# Substitutions in a nanobody modelled against CyaY

The target was the iron-sulfur cluster assembly protein CyaY from unclassified Burkholderiales.

Target sequence: MSETQFLHRVEETLVRIEAALDEAGVDADCSRSGHVLTIELENGAQIVVNAQAPTRQIWVASRSSGAMHFDADADRWIDRRSGAELFESLSRVVTALRGAETHLLG

Starting nanobody, numbered sequentially rather than by an antibody scheme: QVQLVESGGGPVEAGGSLRLSCAASGRTFDIEAMAWFRQAPGKEREFLSVLLPNGVVLSIADSVKGRFTMSRDPAKITVYLQMNGLKPEDTAVYYCAALDDAYYASFDDASYYDDWGQGTQVTVSS

Co-folded model of the target and the binder:
């Protein structure tokens, strides 16, 4: 996958994450800078979702969960260490940080 | 191995400013996060901030939010902590730390960091 194709796909994914948060009723303040999405939850906890172009990965990071790495796999993003899909992992992170069950649909 | 050297500490009057530096050398290509911690006398080490690859700063401790800013020199493996509005309670040894595997790490838990500097003393007088 070229860098241009990768970044285009990242952009689509970041847009979908923002939409999924809204659809799930998550009270979050989202901000974007290039291919970095910062999600600030109601309680002030932050999740950063950003492109790592040299590795063709999306990284999801938070203060207490570290950084998870997702590779493109067909029309999904897969964490090769855990086998988890990106939205599945985001759901777990948001659930843990909010203290409330959250399901983000990709 | 990564070697970390902090600098820029010293005495400062309350309300003053300091800029700390942390220079990394050695096998720096493996670094996936760099962080600042501090340890006041008689207290445990306190997480302040962490910087990820590509310069993204993740979190700053509430105790210093709005006063401290972490940054990186894009041309070097050097991170900075700009400290403004210093207070006597900011008196501590400030440590730089690096970790080489951010996967499932708790960035605010000192036990996850592989390499540490020896620290630089900041003393804020009233």
């Amino acid at each position: 996958m070229s860098e241009t194709q990768f970044l285009h796909r990242v952009e689509e994914t970041l847009v979908r994450i923002e939409a999924a948060l809204d659809e799930a009723g998550v009270d979050a303040d989202c901000s974007r800078s290039g291919h970095v999405l910062t999600i600030e939850l109601e309680n002030g906890a932050q999740i950063v979702v950003n492109a790592q172009a040299p590795t063709r990965q999306i990284w999801v990071a938070s203060r207490s969960s570290g950084a998870m790495h997702f590779d493109a796999d067909a029309d999904r993003w897969i964490d090769r260490r855990s086998g988890a899909e990106l939205f599945e992992s985001l759901s777990r992170v948001v659930t843990a940080l909010r203290g409330a069950e959250t399901h983000l649909l990709g | 191995q990564v070697q970390l050297v902090e600098s820029g500490g010293g005495p400062v009057e309350a309300g003053g400013s300091l800029r700390l530096s942390c220079a990394a050398s050695g096998r720096t290509f493996d670094i996936e996060a760099m962080a600042w911690f501090r340890q006041a006398p008689g207290k445990e080490r306190e997480f302040l901030s962490v910087l990820l690859p590509n310069g993204v700063v993740l979190s700053i401790a509430d105790s210093v939010k709005g006063r401290f800013t972490m940054s990186r020199d894009p041309a070097k493996i050097t991170v900075y902590l700009q400290m403004n509005g210093l207070k006597p309670e900011d008196t501590a040894v400030y440590y730089c730390a690096a970790l080489d595997d951010a996967y499932y790490a708790s960035f605010d838990d000192a036990s996850y960091y592989d390499d540490w500097g020896q620290g630089t003393q900041v003393t804020v007088s009233s």

All structures and outcomes described here were predicted by computation, not measured.

## Y104L

The first mutant, Y104L in CDR3, was computed to be favorable relative to the starting design. The tyrosine had rested against target M68. Leucine kept that contact and added a main-chain hydrogen bond with target A67. A compact aliphatic side chain suits a methionine neighbor, and it may have let the loop settle closer to the target strand. This mutant became the current lead.

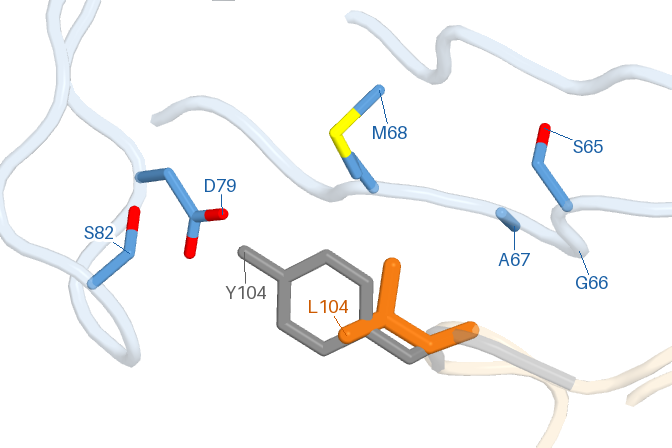
Y104L, with the old side chain in gray, the new one in orange, and target residues including A67 and M68 in blue. These views use one predicted model apiece and draw its polar contacts as dashes; the text follows the consensus of the predictions, so the two can differ.

## N54S and A102L

Combining N54S in CDR2 with A102L in CDR3 was computed to be strongly unfavorable, and the current lead stood. N54 had hydrogen-bonded to the backbone of target A51, while A102 had paired its main chain with target A67. The mutant could not be placed reliably on CyaY, so there were no new contacts to read, and neither substitution could be singled out.

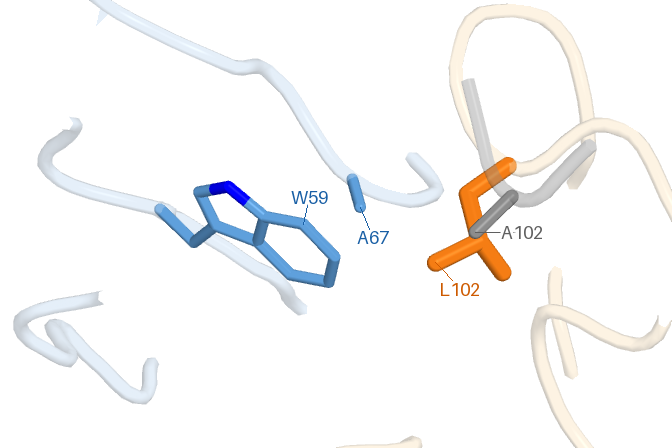
A102L beside target W59 and A67.

## A102Y

On its own, A102Y was also computed to be highly unfavorable and was dropped. Alanine had made a backbone hydrogen bond with target A67, whereas tyrosine gave no dependable model of the complex. Backbone pairing brings two chains very close, so the likely explanation was a lack of room for a large ring.

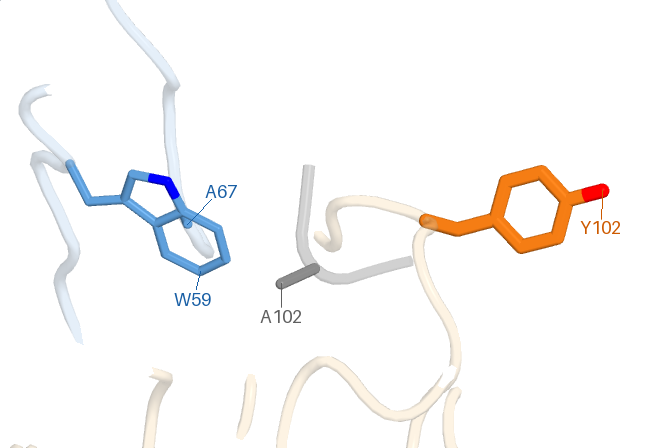
A102Y laid onto the earlier design's pose, near target W59 and A67.

## D101I and Y103L

The CDR3 pair D101I and Y103L was computed to be unfavorable by a wide margin, and neither was kept. D101 had formed a salt bridge with target R81. Y103 had lain against target M68, D79 and R81 and hydrogen-bonded to D79. The mutant's position on the target was uncertain, but aliphatic side chains can supply neither the charge nor the hydrogen bond, which plausibly made them a poor match for this charged patch.

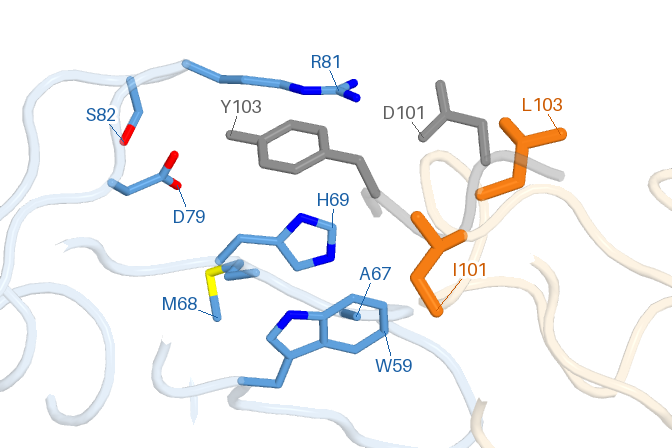
D101I and Y103L laid onto the earlier design's pose, with target residues including M68, D79 and R81.

## A105V and Y112N

The next mutant carried A105V and Y112N, both in CDR3, and was computed to be favorable. Valine retained the main-chain hydrogen bond that alanine had made with target G66, and position 112 had no persistent contact with CyaY before or after. The contacts therefore did not explain the gain or show which substitution produced it. Both joined Y104L in the current lead.

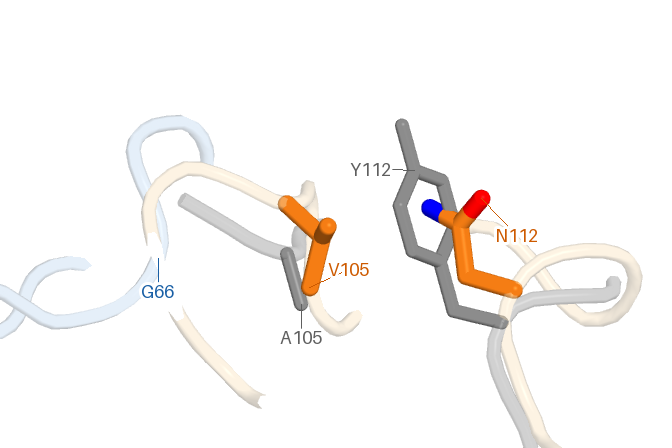
A105V and Y112N, shown with target G66.

## D30E

In CDR1, D30E was computed to be essentially neutral. Neither aspartate nor glutamate engaged the target steadily, so lengthening the side chain while keeping its charge presumably had little to act on. The current lead retained D30.

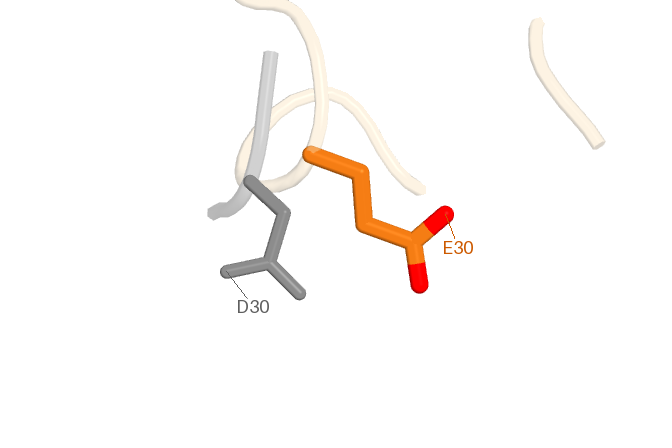
D30E, with no target residue close enough to be drawn.

## A102V and F107E

Together, A102V and F107E in CDR3 were computed to be very unfavorable and were set aside. A102 had made its backbone bond with target A67. F107 had covered target S62, R63 and G66, with a main-chain hydrogen bond to R63. No trustworthy arrangement emerged for the mutant. Although glutamate might seem a natural partner for arginine, it gives up the broad face of the ring. That loss, crowding by the branched valine, or both could have been responsible.

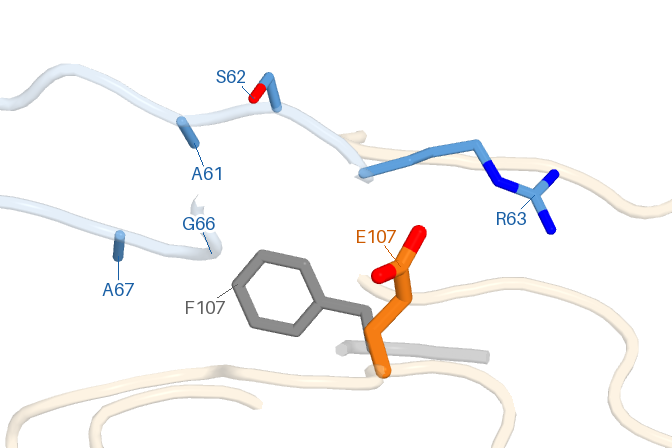
F107E among target residues including S62, R63 and G66.

## Y103H

Y103H was computed to make little difference, so tyrosine stayed in the current lead. Histidine preserved the hydrogen bond to target D79 and the contact with target R81. It no longer lay against target M68 or D79, and binder V105 lost its backbone bond with target G66. That these losses were tolerated suggested that the main requirement at 103 was a flat ring able to meet the arginine while hydrogen-bonding to the aspartate.

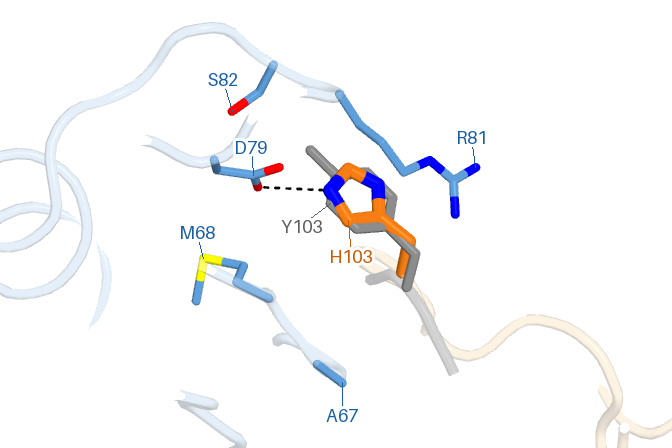
Y103H with target residues including M68, D79 and R81.

## A33V

The CDR1 substitution A33V was computed to be favorable. Neither alanine nor valine made lasting contact with the target, but binder L52 in CDR2 gained a contact with target A61. The effect thus appeared indirect, with the larger side chain perhaps bracing CDR2 so that its leucine sat better against a small hydrophobic residue. V33 was carried into the current lead.

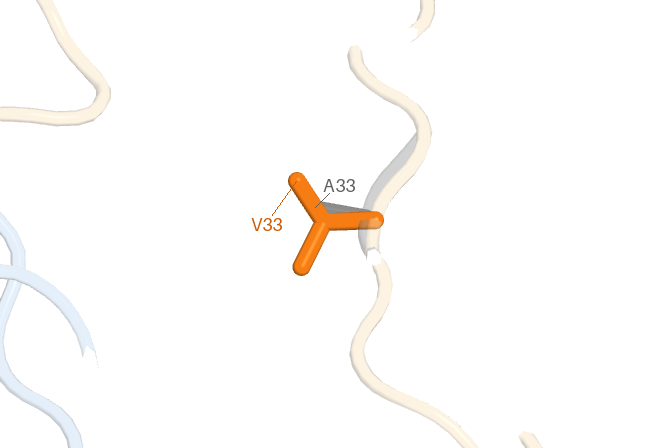
A33V, with no target residue near enough to appear.

## L52I and L104W

A mutant pairing L52I in CDR2 with L104W in CDR3 was computed to be unfavorable, and both leucines stayed. L52 had touched target V48 and A61, whereas isoleucine reached only A61. Tryptophan kept the contact with target M68 and spread onto S65, R92 and V93, but its main-chain hydrogen bond went to target S65 instead of A67. Binder E32 also gained a hydrogen bond to target H69. The added contacts apparently did not make up for the shifted backbone pairing or the lost V48 contact, although those possible costs could not be separated.

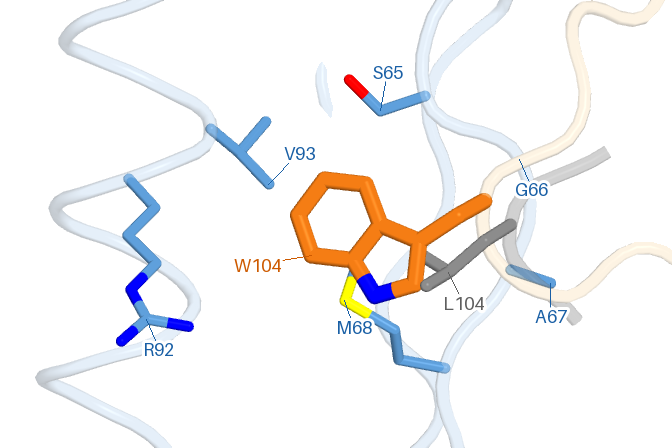
L104W with target residues including S65, A67, M68, R92 and V93.

## Y103Q

For Y103Q, the computed effect was strongly unfavorable, and the current lead was unchanged. Glutamine still touched target R81, but it lay against target H69 and hydrogen-bonded there, giving up tyrosine's interactions with target M68 and D79. Compared with histidine, this suggested that hydrogen-bonding ability alone was insufficient, and that a rigid ring helped hold the polar group toward D79.

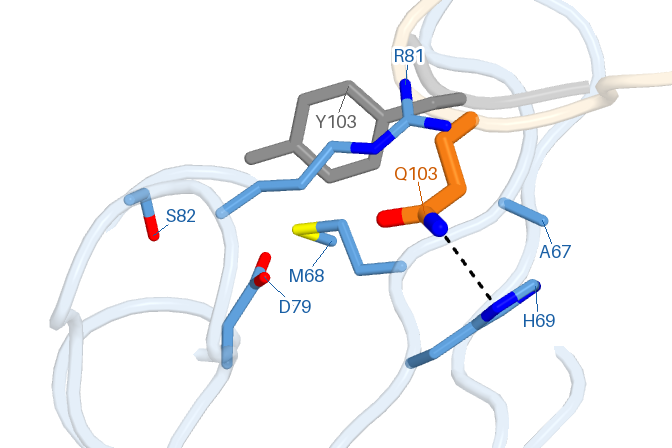
Y103Q near target M68, H69, D79 and R81.

## S106R

Introducing S106R in CDR3 was computed to be neither favorable nor unfavorable. Serine had touched target S64, and arginine did the same without finding a partner for its charge. The additional length probably extended into solvent. S106 remained in the current lead.

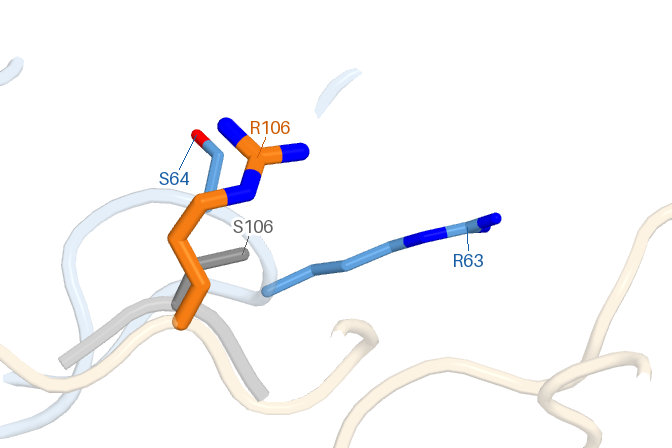
S106R beside target R63 and S64.

## Y103V and L104I

The adjacent substitutions Y103V and L104I were computed to be severely unfavorable and were not adopted. In the current lead, Y103 engaged target M68, D79 and R81, while L104 met M68 and bonded to the backbone of target A67. The prediction did not settle on a credible complex for the mutant. Valine lacks tyrosine's ring and hydroxyl, and consecutive beta-branched residues may also have strained the loop.

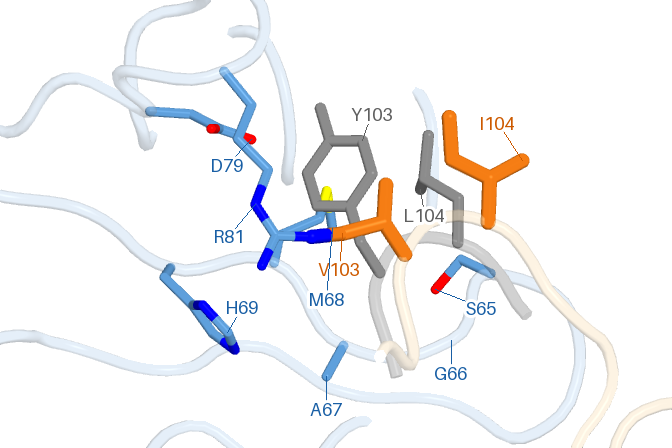
Y103V and L104I with target residues including A67, M68, D79 and R81.

## S106L and F107H

With S106L and F107H, the design was computed to be far less favorable than the current lead, which was retained. S106 had contacted target S64, and F107 had lain over target S62, R63 and G66. The mutant's placement was too uncertain to interpret. Since position 106 had accepted arginine, the smaller, more polar ring at 107 was the likelier cause, but this pair did not isolate it.

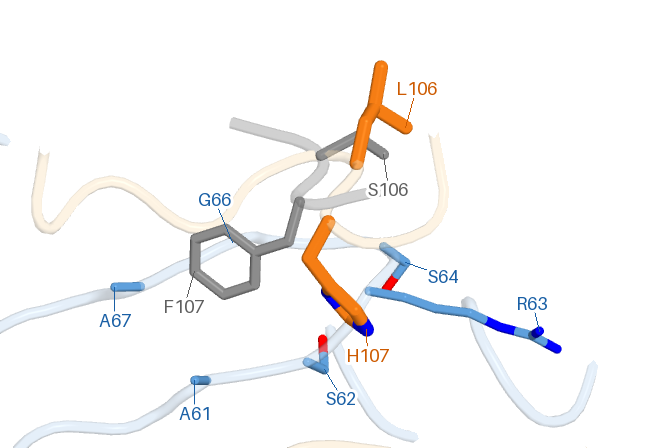
S106L and F107H near target S62, R63, S64 and G66.

## Y103G

Removing a side chain altogether, Y103G was computed to be highly unfavorable and was discarded. Tyrosine's contacts with target M68, D79 and R81 disappeared. Glycine made a main-chain hydrogen bond with target A67, while binder L104 lost its own bond to that residue and binder F107 lost contact with target S62. The tyrosine therefore seemed to help position the surrounding loop, something a flexible glycine would do poorly.

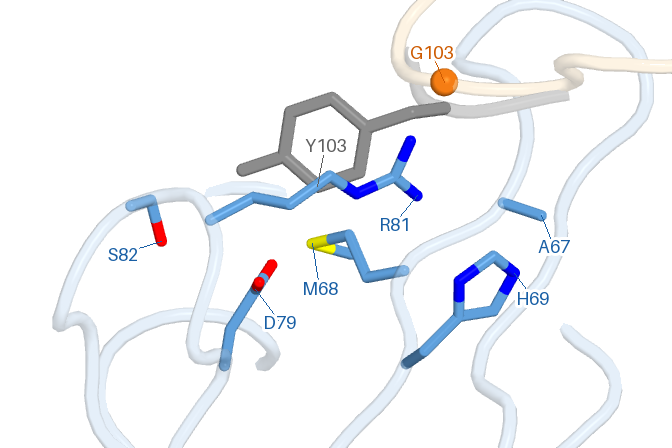
Y103G with target residues including A67, M68, D79 and R81.

## F107N

The single substitution F107N was computed to be unfavorable by a large margin, so phenylalanine stayed. Asparagine kept the contact and main-chain bond with target R63 and added a hydrogen bond to the backbone of target S62, but it did not reproduce the ring's packing against S62 and G66. Binder F47 and S59 both lost contact with target R63, and the backbone bond of binder L104 moved from target A67 to S65. The phenyl ring probably organized the binder's surface around R63, and a new polar bond did not compensate for its removal.

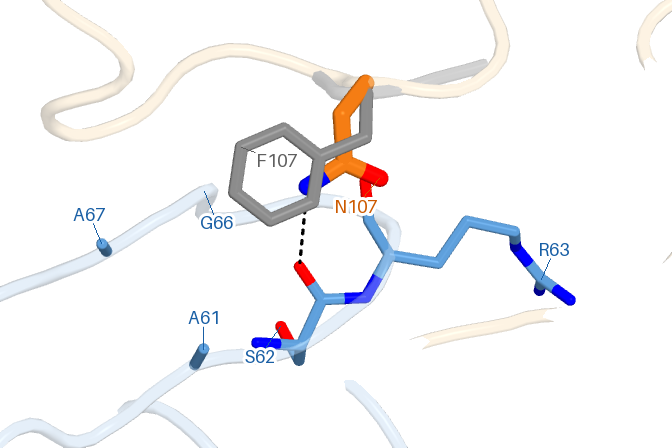
F107N beside target S62, R63, G66 and A67.

## Y103L

Tested alone, Y103L was computed to be strongly unfavorable and was not carried forward. Leucine touched target R81 but lost M68 and D79, including the hydrogen bond. Its neighbor, binder L104, also let go of target A67 and M68. Elsewhere, binder E32 gained a contact with target H69 and a salt bridge with R81, and binder A102 came against target A67, without rescuing the mutant. Hydrophobic bulk apparently could not replace a hydrogen-bonding ring, and this substitution could have been enough to account for the earlier result with D101I.

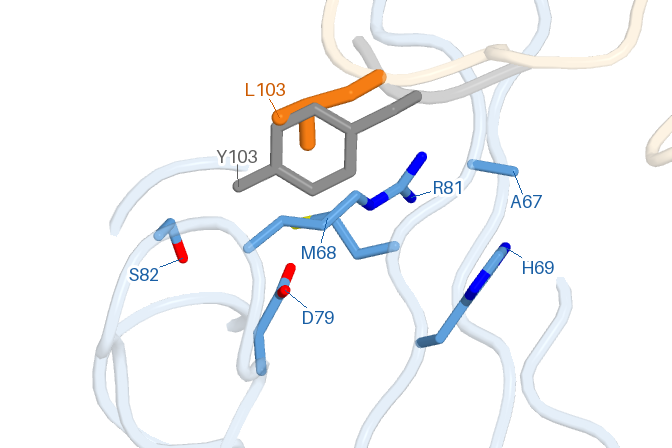
Y103L among target A67, M68, H69, D79 and R81.

## L104Y

Restoring the starting residue through L104Y was computed to be unfavorable, and leucine remained. In this background, tyrosine lost the contact with target M68 and made its main-chain hydrogen bond with target S65 instead of A67. The mutant containing L104W had shown the same switch. Together with the first mutant, this suggested that large aromatic residues at 104 kept the backbone there from pairing with A67.

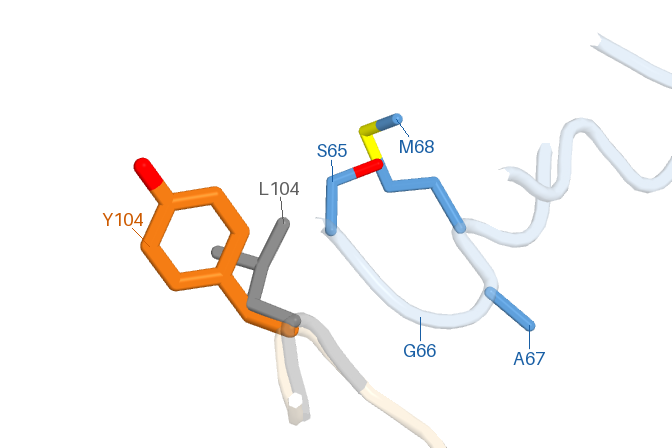
L104Y alongside target S65, G66, A67 and M68.

## D100K

The CDR3 charge reversal D100K was computed to be about neutral. Neither aspartate nor lysine held a steady contact with the target, which probably explained why the charge mattered so little, even next to the salt-bridging binder residue D101. The current lead kept D100.

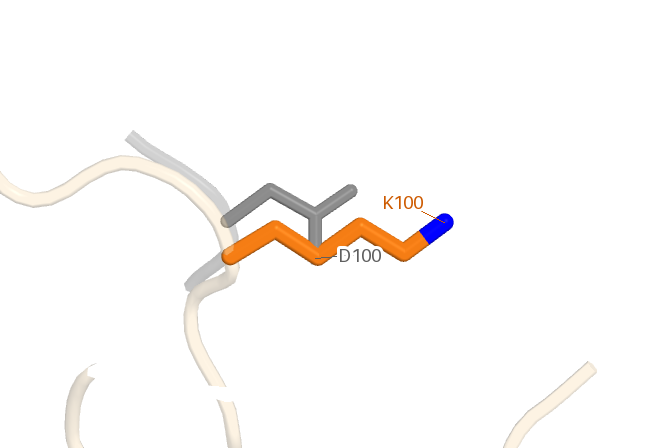
D100K, with no target residue within drawing range.

## The design with A33V, Y104L, A105V and Y112N

The best design overall carried A33V, Y104L, A105V and Y112N. It was computed to be far more favorable than the starting nanobody, and its interface was predicted with confidence.

Final sequence: QVQLVESGGGPVEAGGSLRLSCAASGRTFDIEVMAWFRQAPGKEREFLSVLLPNGVVLSIADSVKGRFTMSRDPAKITVYLQMNGLKPEDTAVYYCAALDDAYLVSFDDASNYDDWGQGTQVTVSS

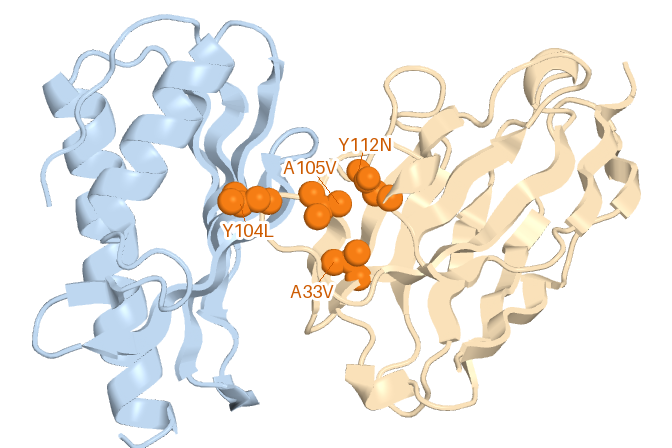
The whole final complex, with the target in pale blue, the binder in pale orange, and side chains that differ from the start as orange spheres.

## What the predictions favored against CyaY

The predictions favored a CDR3 that paired its backbone with the target, through binder 102 and 104 to target A67 and through binder 107 to target R63. Alanine was preferred at 102, where every mutant with a larger residue fared much worse, although only tyrosine was tested alone. At 104, leucine against target M68 was preferred to tyrosine, and the mutant containing tryptophan also lost ground.

Aromatic side chains appeared to anchor this loop. Position 103 called for a ring that could lie against target R81 and hydrogen-bond to target D79. Tyrosine or histidine served, while glutamine, leucine and glycine did not. Position 107 favored phenylalanine over target S62, R63 and G66, and every mutant with a polar replacement there was strongly disfavored.

Around these anchors, the final model had salt bridges from binder D101 to target R81 and from binder D108 to target R63, with framework F47 also against R63. In CDR2, the hydrophobic L52, V56 and L58 gathered around target V48, and binder P53 met target W59. None of these binder positions was changed alone, so their importance was inferred from the modelled contacts. Valine was favored at binder 33, possibly as support for CDR2, while the single substitutions at 30, 100 and 106 made little difference.

For better predicted binding, the changes to avoid were added bulk at 102, a large aromatic at 104, and loss of the hydrogen-bonding ring at 103 or the phenyl ring at 107, even when the replacement gained contacts elsewhere.